Antibody design against an acidic patch on a bacterial thioredoxin

The site on this thioredoxin poses a problem of mixed chemistry. Carboxylates lie among exposed aliphatic side chains on a short helix and its flanking loops, so an antibody Fv must cover greasy surface without stranding charges away from water.

Target sequence: MLEAISKTNFKNEVLQNPNLVLVDYWSPTCGPCDLYNEVLGNYKNPKITNLKVYKVNVDEEIELADQEQILVLPTTKIYAAGQCLKTILGVQNKTDLDTILEKLRLG

Starting Fv: VH: EVQLQQSGAELVRPGALVKLSCKASGFTLAESAIHWVKQRPEQGLEWIGRINPKQGEIIYDPKFQGKASITADTSSNTAYLQLSSLTSEDTAVYYCARQIGVIKNNPMAYWGQGTSVTVSS VL: DIQMTQSPASLSVSVGETVTITCRASENIDKQLAWYQQKQGKSPQLLVYAASKLRDGVPSRFSGSGSGTQYSLKINSLQSEDFGNYYCQHYKNDSPWTFGGGTKLEIK

Structure prediction before any mutation:
Amino acid sequence: MLEAISKTNFKNEVLQNPNLVLVDYWSPTCGPCDLYNEVLGNYKNPKITNLKVYKVNVDEEIELADQEQILVLPTTKIYAAGQCLKTILGVQNKTDLDTILEKLRLG
Amino acid sequence: EVQLQQSGAELVRPGALVKLSCKASGFTLAESAIHWVKQRPEQGLEWIGRINPKQGEIIYDPKFQGKASITADTSSNTAYLQLSSLTSEDTAVYYCARQIGVIKNNPMAYWGQGTSVTVSS
Amino acid sequence: DIQMTQSPASLSVSVGETVTITCRASENIDKQLAWYQQKQGKSPQLLVYAASKLRDGVPSRFSGSGSGTQYSLKINSLQSEDFGNYYCQHYKNDSPWTFGGGTKLEIK
């Protein structure tokens, strides 16, 4: 189950998290976003410990989406220790996510 | 952070043309729509139109078609409002404003300080 | 075009009082409504968007509500810094956005 995040807990759960955090920026009116949310909700990779995966509804979190410069949906941002390490535009499959996340955990 | 710095006050004669500027800092102009708003002395606010520089979209209120021309220069991070064939009805403060985000239509969250235009003979 | 009818045009009230400003749209705007505050000689400032969401940094004594064609801004326990002009605005559709006529909030 993909946990939702708002501006009120973004700092604590995402920016102050030392582990990898994946945030999916989506909207109910975004067609591709439904399928991608399902992919992320089922996402598992045993090589990536303590990974947190969240979603942000940009229709509800307009200020957070603006702060994070979200221009296209879906957008995936990957964070660690207060830094955005990667921004990915569009839908990603499990294989691509595995490749990206496994490279980032070494950094 | 996000700032919109507008050009200085203008005192102009009827029939003239004026070009107002709105320089953005703290964000790239292509990241958001820029709106222009008119406020006549002791009057309410009137929306003139907007430009989305990345997508090239420019929309005007029909009342300002032919009067106003909105442009942007992404290389200087500056938006412009040109007003032509000036009359006393054009005497107003003109604001530029940045819309929050570009994913959906959203209201204007960041406003410039305004430019006063006075049209007098 | 969508017309916005704002009332009252002016209010004289004392610090500590509670006020409500209303805004009616000529058609359903589906909560695509903003409230702005403008103090004399200053630019407008966004207070509320999406009918009921407070902009970050706006005091909690401000609240917006409404749906369809009827919307309101409520200010509880007015402070001296709350006096000024208030405007509603719809931002539905891609052409023209319109403001309400404004409400001047003055100290009694």
């Amino acid at each position: 189950m993909l946990e939702a995040i708002s501006k009120t807990n973004f700092k604590n759960e995402v920016l102050q998290n030392p582990n990898l955090v994946l945030v999916d920026y989506w909207s109910p009116t975004c067609g591709p976003c439904d399928l991608y949310n399902e992919v992320l909700g089922n996402y598992k990779n045993p090589k990536i410990t303590n990974l947190k995966v969240y979603k942000v509804n940009v229709d509800e979190e307009i200020e957070l989406a603006d702060q994070e410069q979200i221009l296209v949906l879906p957008t995936t941002k990957i964070y660690a220790a207060g830094q955005c390490l990667k921004t990915i535009l569009g839908v990603q499959n499990k294989t691509d996510l595995d490749t990206i996340l496994e490279k980032l955990r070494l950094g | 952070e996000v700032q919109l710095q507008q050009s200085g006050a203008e005192l102009v004669r009827p029939g003239a043309l004026v070009k107002l500027s709105c320089k953005a800092s703290g964000f790239t102009l292509a990241e958001s729509a820029i709106h222009w708003v008119k406020q006549r002395p002791e009057q309410g606010l009137e929306w003139i139109g907007r430009i989305n520089p990345k997508q090239g979209e420019i929309i005007y209120d029909p009342k300002f078609q032919g009067k106003a021309s909105i442009t942007a220069d992404t290389s200087s991070n500056t938006a412009y409002l040109q007003l032509s064939s000036l009359t006393s009805e054009d005497t107003a403060v003109y604001y530029c404003a940045r819309q929050i985000g570009v994913i959906k239509n959203n209201p204007m969250a960041y406003w410039g300080q305004g430019t006063s235009v006075t049209v007098s003979s | 075009d969508i017309q916005m009818t704002q009332s009252p045009a002016s209010l004289s009230v004392s610090v500590g009082e509670t006020v409500t400003i209303t805004c009616r749209a000529s058609e359903n705007i589906d909560k695509q409504l903003a409230w702005y505050q403008q103090k004399q000689g200053k630019s407008p400032q966004l207070l509320v968007y999406a009918a009921s969401k407070l902009r970050d940094g706006v005091p909690s004594r401000f609240s917006g509500s409404g749906s369809g064609t009827q919307y309101s801004l409520k200010i509880n326990s007015l402070q001296s810094e709350d006096f000024g002009n208030y405007y509603c605005q719809h931002y539905k559709n891609d052409s023209p956005w319109t403001f309400g006529g404004g409400t001047k909030l003055e100290i009694k």

All structures and outcomes here are computed, and nothing is measured. Numbering is sequential along each chain. Binder residues are marked VH or VL, and unmarked residues are the target's.

Candidate 1. VH Y110N replaces a CDR-H3 tyrosine that only grazes Asp66. Predicted binding worsens, and the complex cannot be modelled reliably. So faint a contact hardly explains this; perhaps the ring supports the base of the loop.

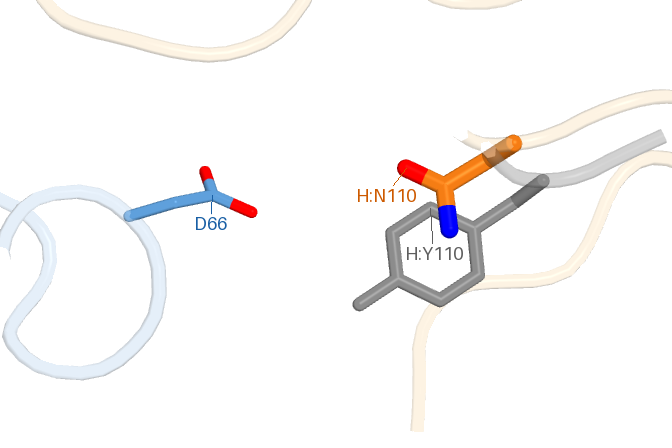
VH Y110N beside Asp66, with the old side chain gray, the new one orange and target residues blue. These views use one predicted model apiece and draw its polar contacts as dashes; the discussion ignores those that don't recur across predictions.

Candidate 2. VL Y49P replaces a framework tyrosine that lies against Ile62 and Glu63 and hydrogen-bonds to the latter. The working design is predicted to remain the better binder. No dependable binding mode emerges, plausibly because proline offers neither the broad ring nor the hydroxyl.

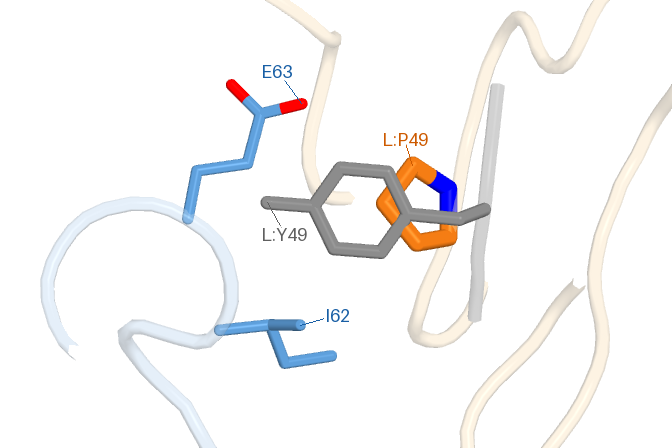
VL Y49P with Ile62 and Glu63.

Candidate 3. VL R55P replaces a CDR-L2 arginine that just brushes Glu63. There is reason to expect weaker binding. The model finds no convincing placement, and proline may distort the loop backbone.

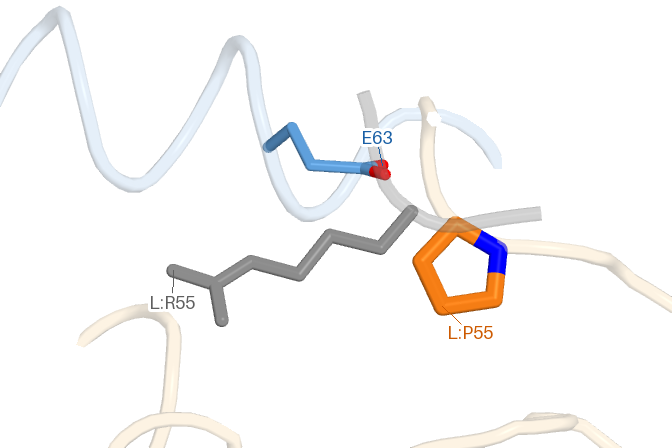
VL R55P with Glu63.

Candidate 4. VH I100L changes a CDR-H3 residue resting against Ile62, Glu63 and Asp66. Relative to the working design, it gives a better predicted binder and is carried forward. Leucine meets the same residues, while VH Asn106 loses touch with Ile62. The contacts do not explain the gain, though branching farther from the backbone may fit the helix better.

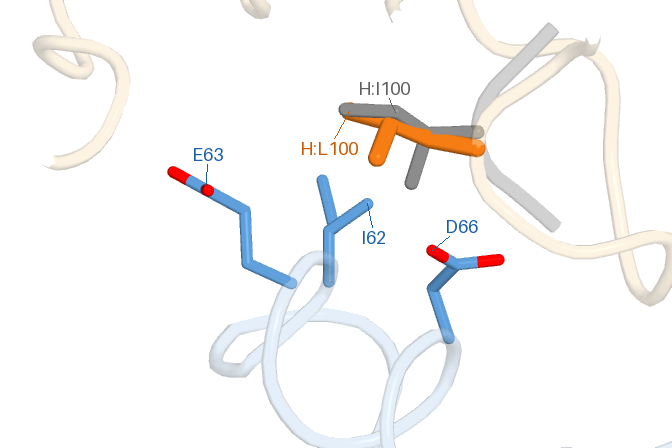
VH I100L with Ile62, Glu63 and Asp66.

Candidate 5. VL R55K and VL D56W come together in CDR-L2. The arginine skims Glu63; the aspartate salt-bridges Lys7 and hydrogen-bonds to Glu63 through the backbone, but brings like charges close. Predicted binding improves, and both swaps are kept. VL Lys55 salt-bridges Glu63, while VL Trp56 retains the backbone bond and spreads across Lys7, Glu63, Leu64 and Gln67. Added burial and relieved repulsion are plausible causes, but this candidate cannot divide the credit.

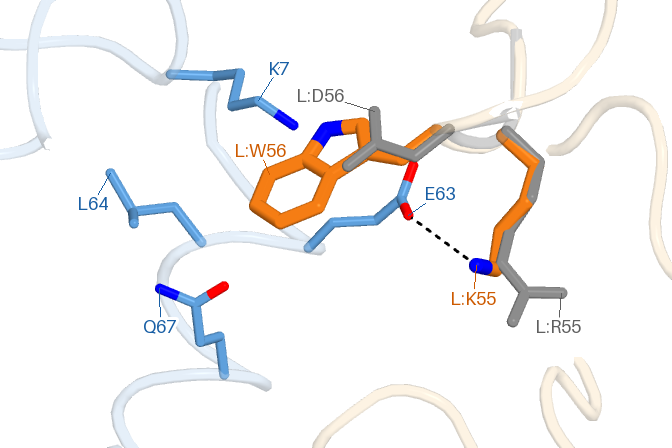
VL R55K and D56W with Lys7, Glu63, Leu64 and Gln67.

Candidate 6. VH E31R and VH K104D reverse two charges, at a CDR-H1 glutamate touching Leu71 and a CDR-H3 lysine paired with Asp59. The working design is expected to bind far better. The candidate has no trustworthy docked structure. An aspartate facing Asp59 should be repelled, although neither swap can be blamed alone.

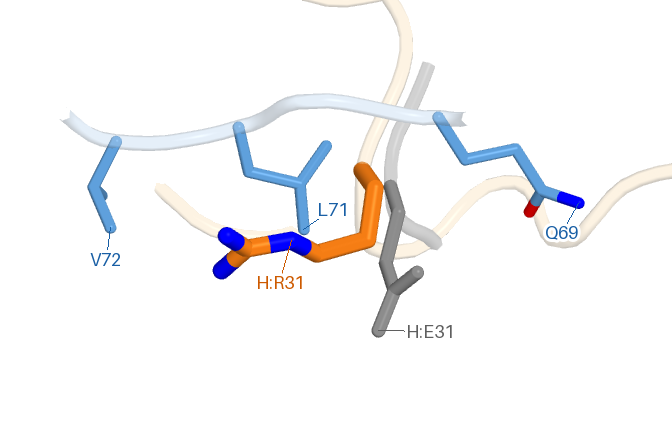
VH E31R, laid onto the earlier design's pose, with Gln69, Leu71 and Val72.

Candidate 7. VH E31N alone alters the same glutamate beside Leu71. Stronger binding is expected, and the swap joins the working design. Asparagine still touches Leu71, and a neutral amide probably costs less than a carboxylate against a hydrophobic residue on an acidic surface.

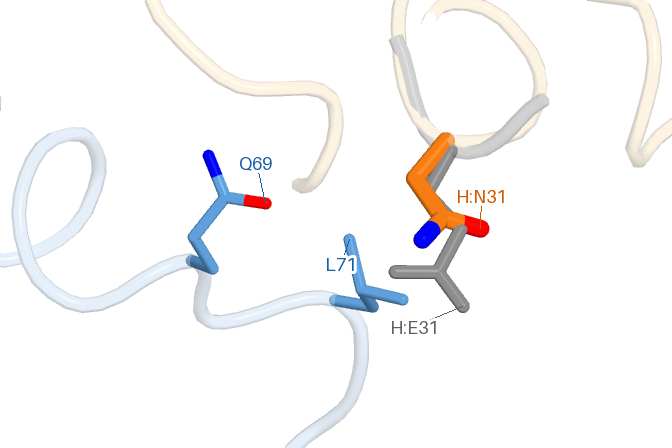
VH E31N with Gln69 and Leu71.

Candidate 8. VL K53Y and VL W56D replace a CDR-L2 lysine that salt-bridges Glu60 and touches Ile62, and the tryptophan spanning Lys7, Glu63, Leu64 and Gln67. The result is a much poorer predicted binder, with no reliable bound arrangement. Losing an ion pair and a broad contact while restoring acid near Glu63 could explain it, but the swaps are not separated.

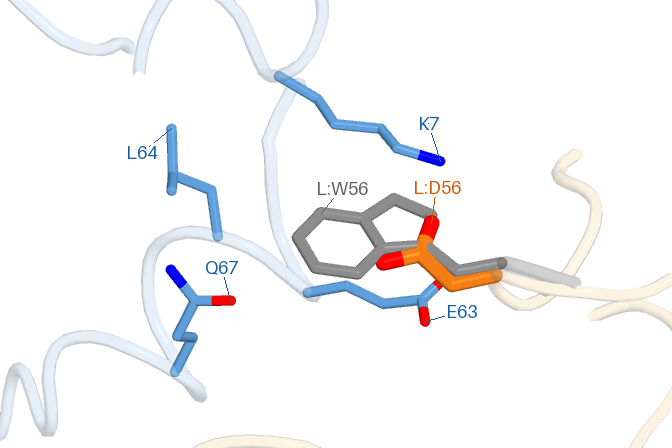
VL W56D, laid onto the earlier design's pose, with Lys7, Glu63, Leu64 and Gln67.

Candidate 9. VH A33V enlarges a CDR-H1 residue with no persistent target contact. Predicted binding improves, and the swap is retained. Valine makes no lasting contact either, so any benefit is presumably indirect, perhaps through bracing neighbouring loops.

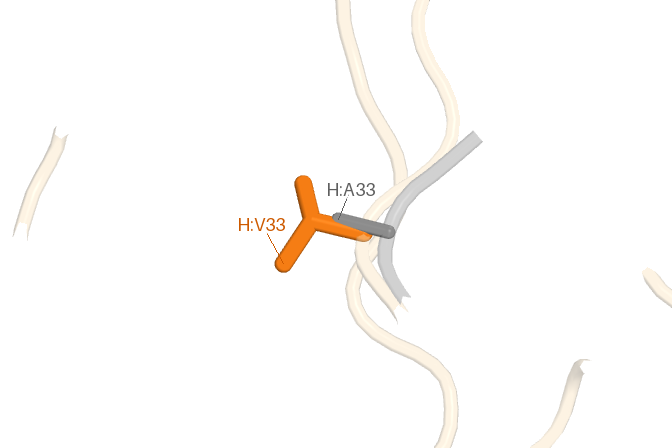
VH A33V, with no target residue close enough to draw.

Candidate 10. VL K55R restores arginine where lysine lies against Glu63 and salt-bridges it. The candidate is predicted to roughly match the working design, which keeps its lysine. Arginine only grazes Glu63, so this salt bridge seems dispensable, and the tryptophan probably supplied most of the gain in candidate 5.

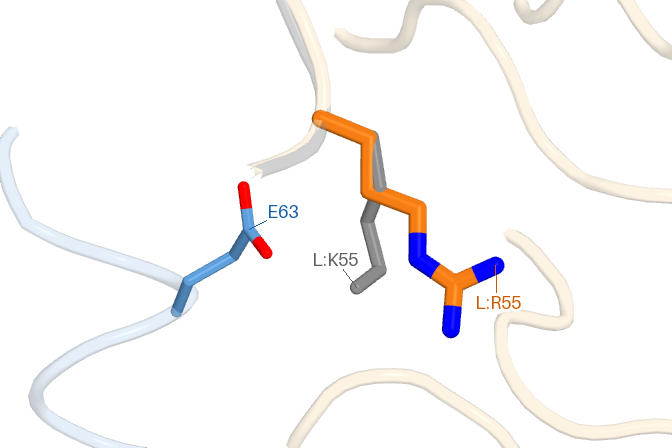
VL K55R with Glu63.

Candidate 11. VL K53R replaces the lysine that touches Ile62 and engages Glu60 by both a salt bridge and a hydrogen bond to its backbone. Weaker binding is expected. Arginine still touches Glu60 and keeps the hydrogen bond, but loses the salt bridge and Ile62. Geometry apparently matters here as well as charge.

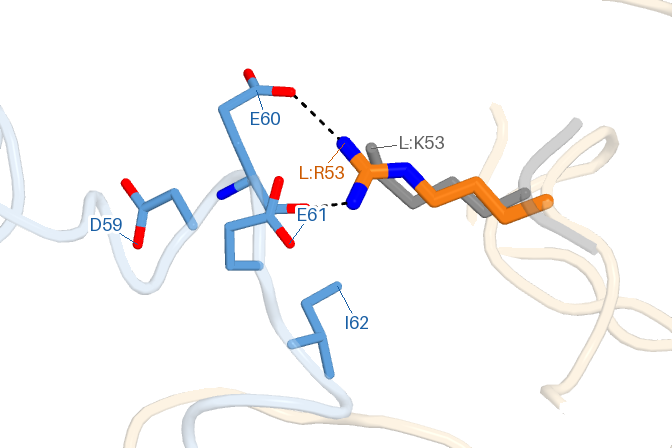
VL K53R with Asp59, Glu60, Glu61 and Ile62.

Candidate 12. VL Y49K replaces the tyrosine that covers Ile62 and hydrogen-bonds to Glu63. It gives a poorer predicted binder. Lysine touches both and salt-bridges Glu63, but VL Lys53 loses Ile62 and the Glu60 backbone, and VL Lys55 no longer nestles against Glu63. The ring may organize these neighbours.

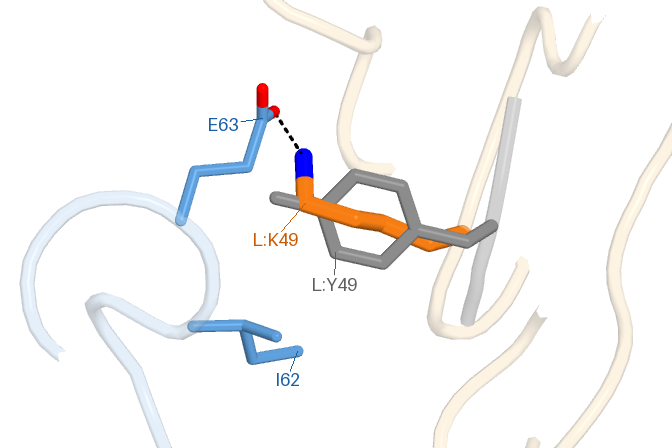
VL Y49K with Ile62 and Glu63.

Candidate 13. VH I103V shortens a CDR-H3 side chain lying along Leu71, Val72 and Leu73. Predicted binding worsens. Valine keeps Leu73 and picks up Ile70 but loses the other two, suggesting that the extra carbon helps fill this hydrophobic stretch.

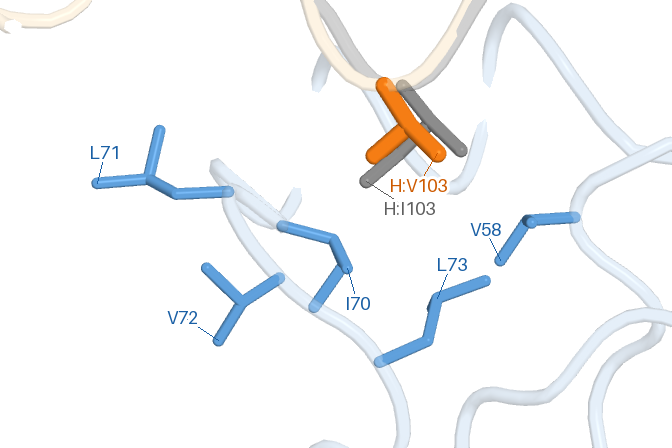
VH I103V with Val58, Ile70, Leu71, Val72 and Leu73.

Candidate 14. VL W56K replaces the tryptophan covering Lys7, Glu63, Leu64 and Gln67. The working design is predicted to stay the stronger binder. Lysine retains only the backbone hydrogen bond to Glu63, and VL Lys53 slips from Ile62 and the Glu60 backbone. Broad surface seems more valuable here than positive charge.

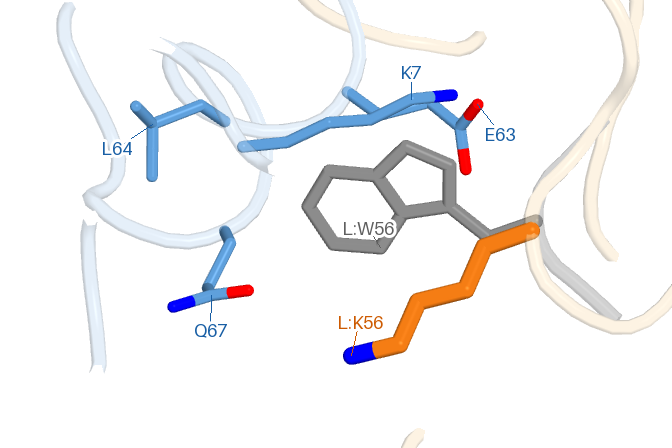
VL W56K with Lys7, Glu63, Leu64 and Gln67.

Candidate 15. VL Y49R puts arginine in place of the tyrosine against Ile62 and Glu63. Much weaker binding is expected. Arginine touches only Ile62, and VL Lys53 and VL Lys55 lose the same contacts as in candidate 12. Another cation may crowd these lysines without replacing the ring's support.

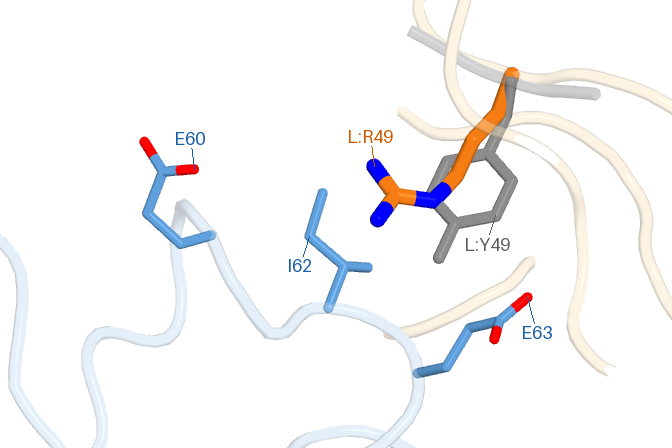
VL Y49R with Glu60, Ile62 and Glu63.

Candidate 16. VL Y49N puts a small amide at that same tyrosine beside Ile62 and Glu63. It yields a poorer predicted binder. Asparagine scarcely reaches Ile62 and misses Glu63, while VL Lys53 loses its bond to the Glu60 backbone. Since this swap adds no charge, the missing tyrosine itself is the likely common cause at this position.

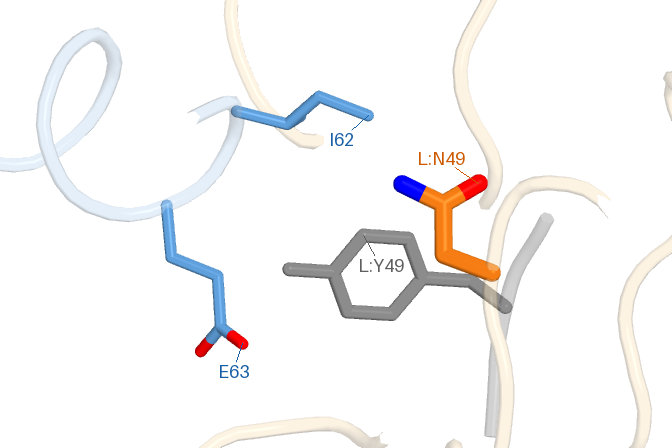
VL Y49N with Ile62 and Glu63.

The best design overall is candidate 9, carrying VH E31N, A33V and I100L with VL R55K and D56W. Its interface is modelled confidently, and it is predicted to bind far better than the start.

Final Fv: VH: EVQLQQSGAELVRPGALVKLSCKASGFTLANSVIHWVKQRPEQGLEWIGRINPKQGEIIYDPKFQGKASITADTSSNTAYLQLSSLTSEDTAVYYCARQLGVIKNNPMAYWGQGTSVTVSS VL: DIQMTQSPASLSVSVGETVTITCRASENIDKQLAWYQQKQGKSPQLLVYAASKLKWGVPSRFSGSGSGTQYSLKINSLQSEDFGNYYCQHYKNDSPWTFGGGTKLEIK

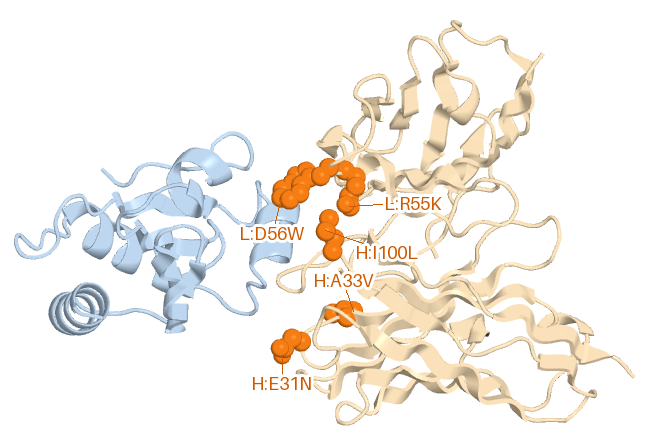
The final complex, with the target pale blue, the binder pale orange and side chains that differ from the start as orange spheres.

The predictions favor well-fitted nonpolar and aromatic side chains across this site. On the helix, that means VH Leu100 and VL Tyr49 against Ile62 and Glu63, with VL Trp56 reaching Leu64 and Gln67. Along the loop from Leu71 to Leu73, they favor isoleucine at VH 103, alongside VH Val102, and neutral asparagine at VH 31. Away from the contact surface, they prefer VH Val33 and Tyr110.

Positive charge appears useful where it fits. Lysine is preferred at VL 53 for Glu60, whereas VL 55 accepts lysine or arginine. VH Lys104 pairs with Asp59, and VH Arg98 and the VH Gly101 backbone hold Asp66, though none of these three is tested alone. The predictions argue against proline at VL 49 or 55, probably against added carboxylates facing the acidic patch, and against trading either VL aromatic for a cation simply because the target is acidic.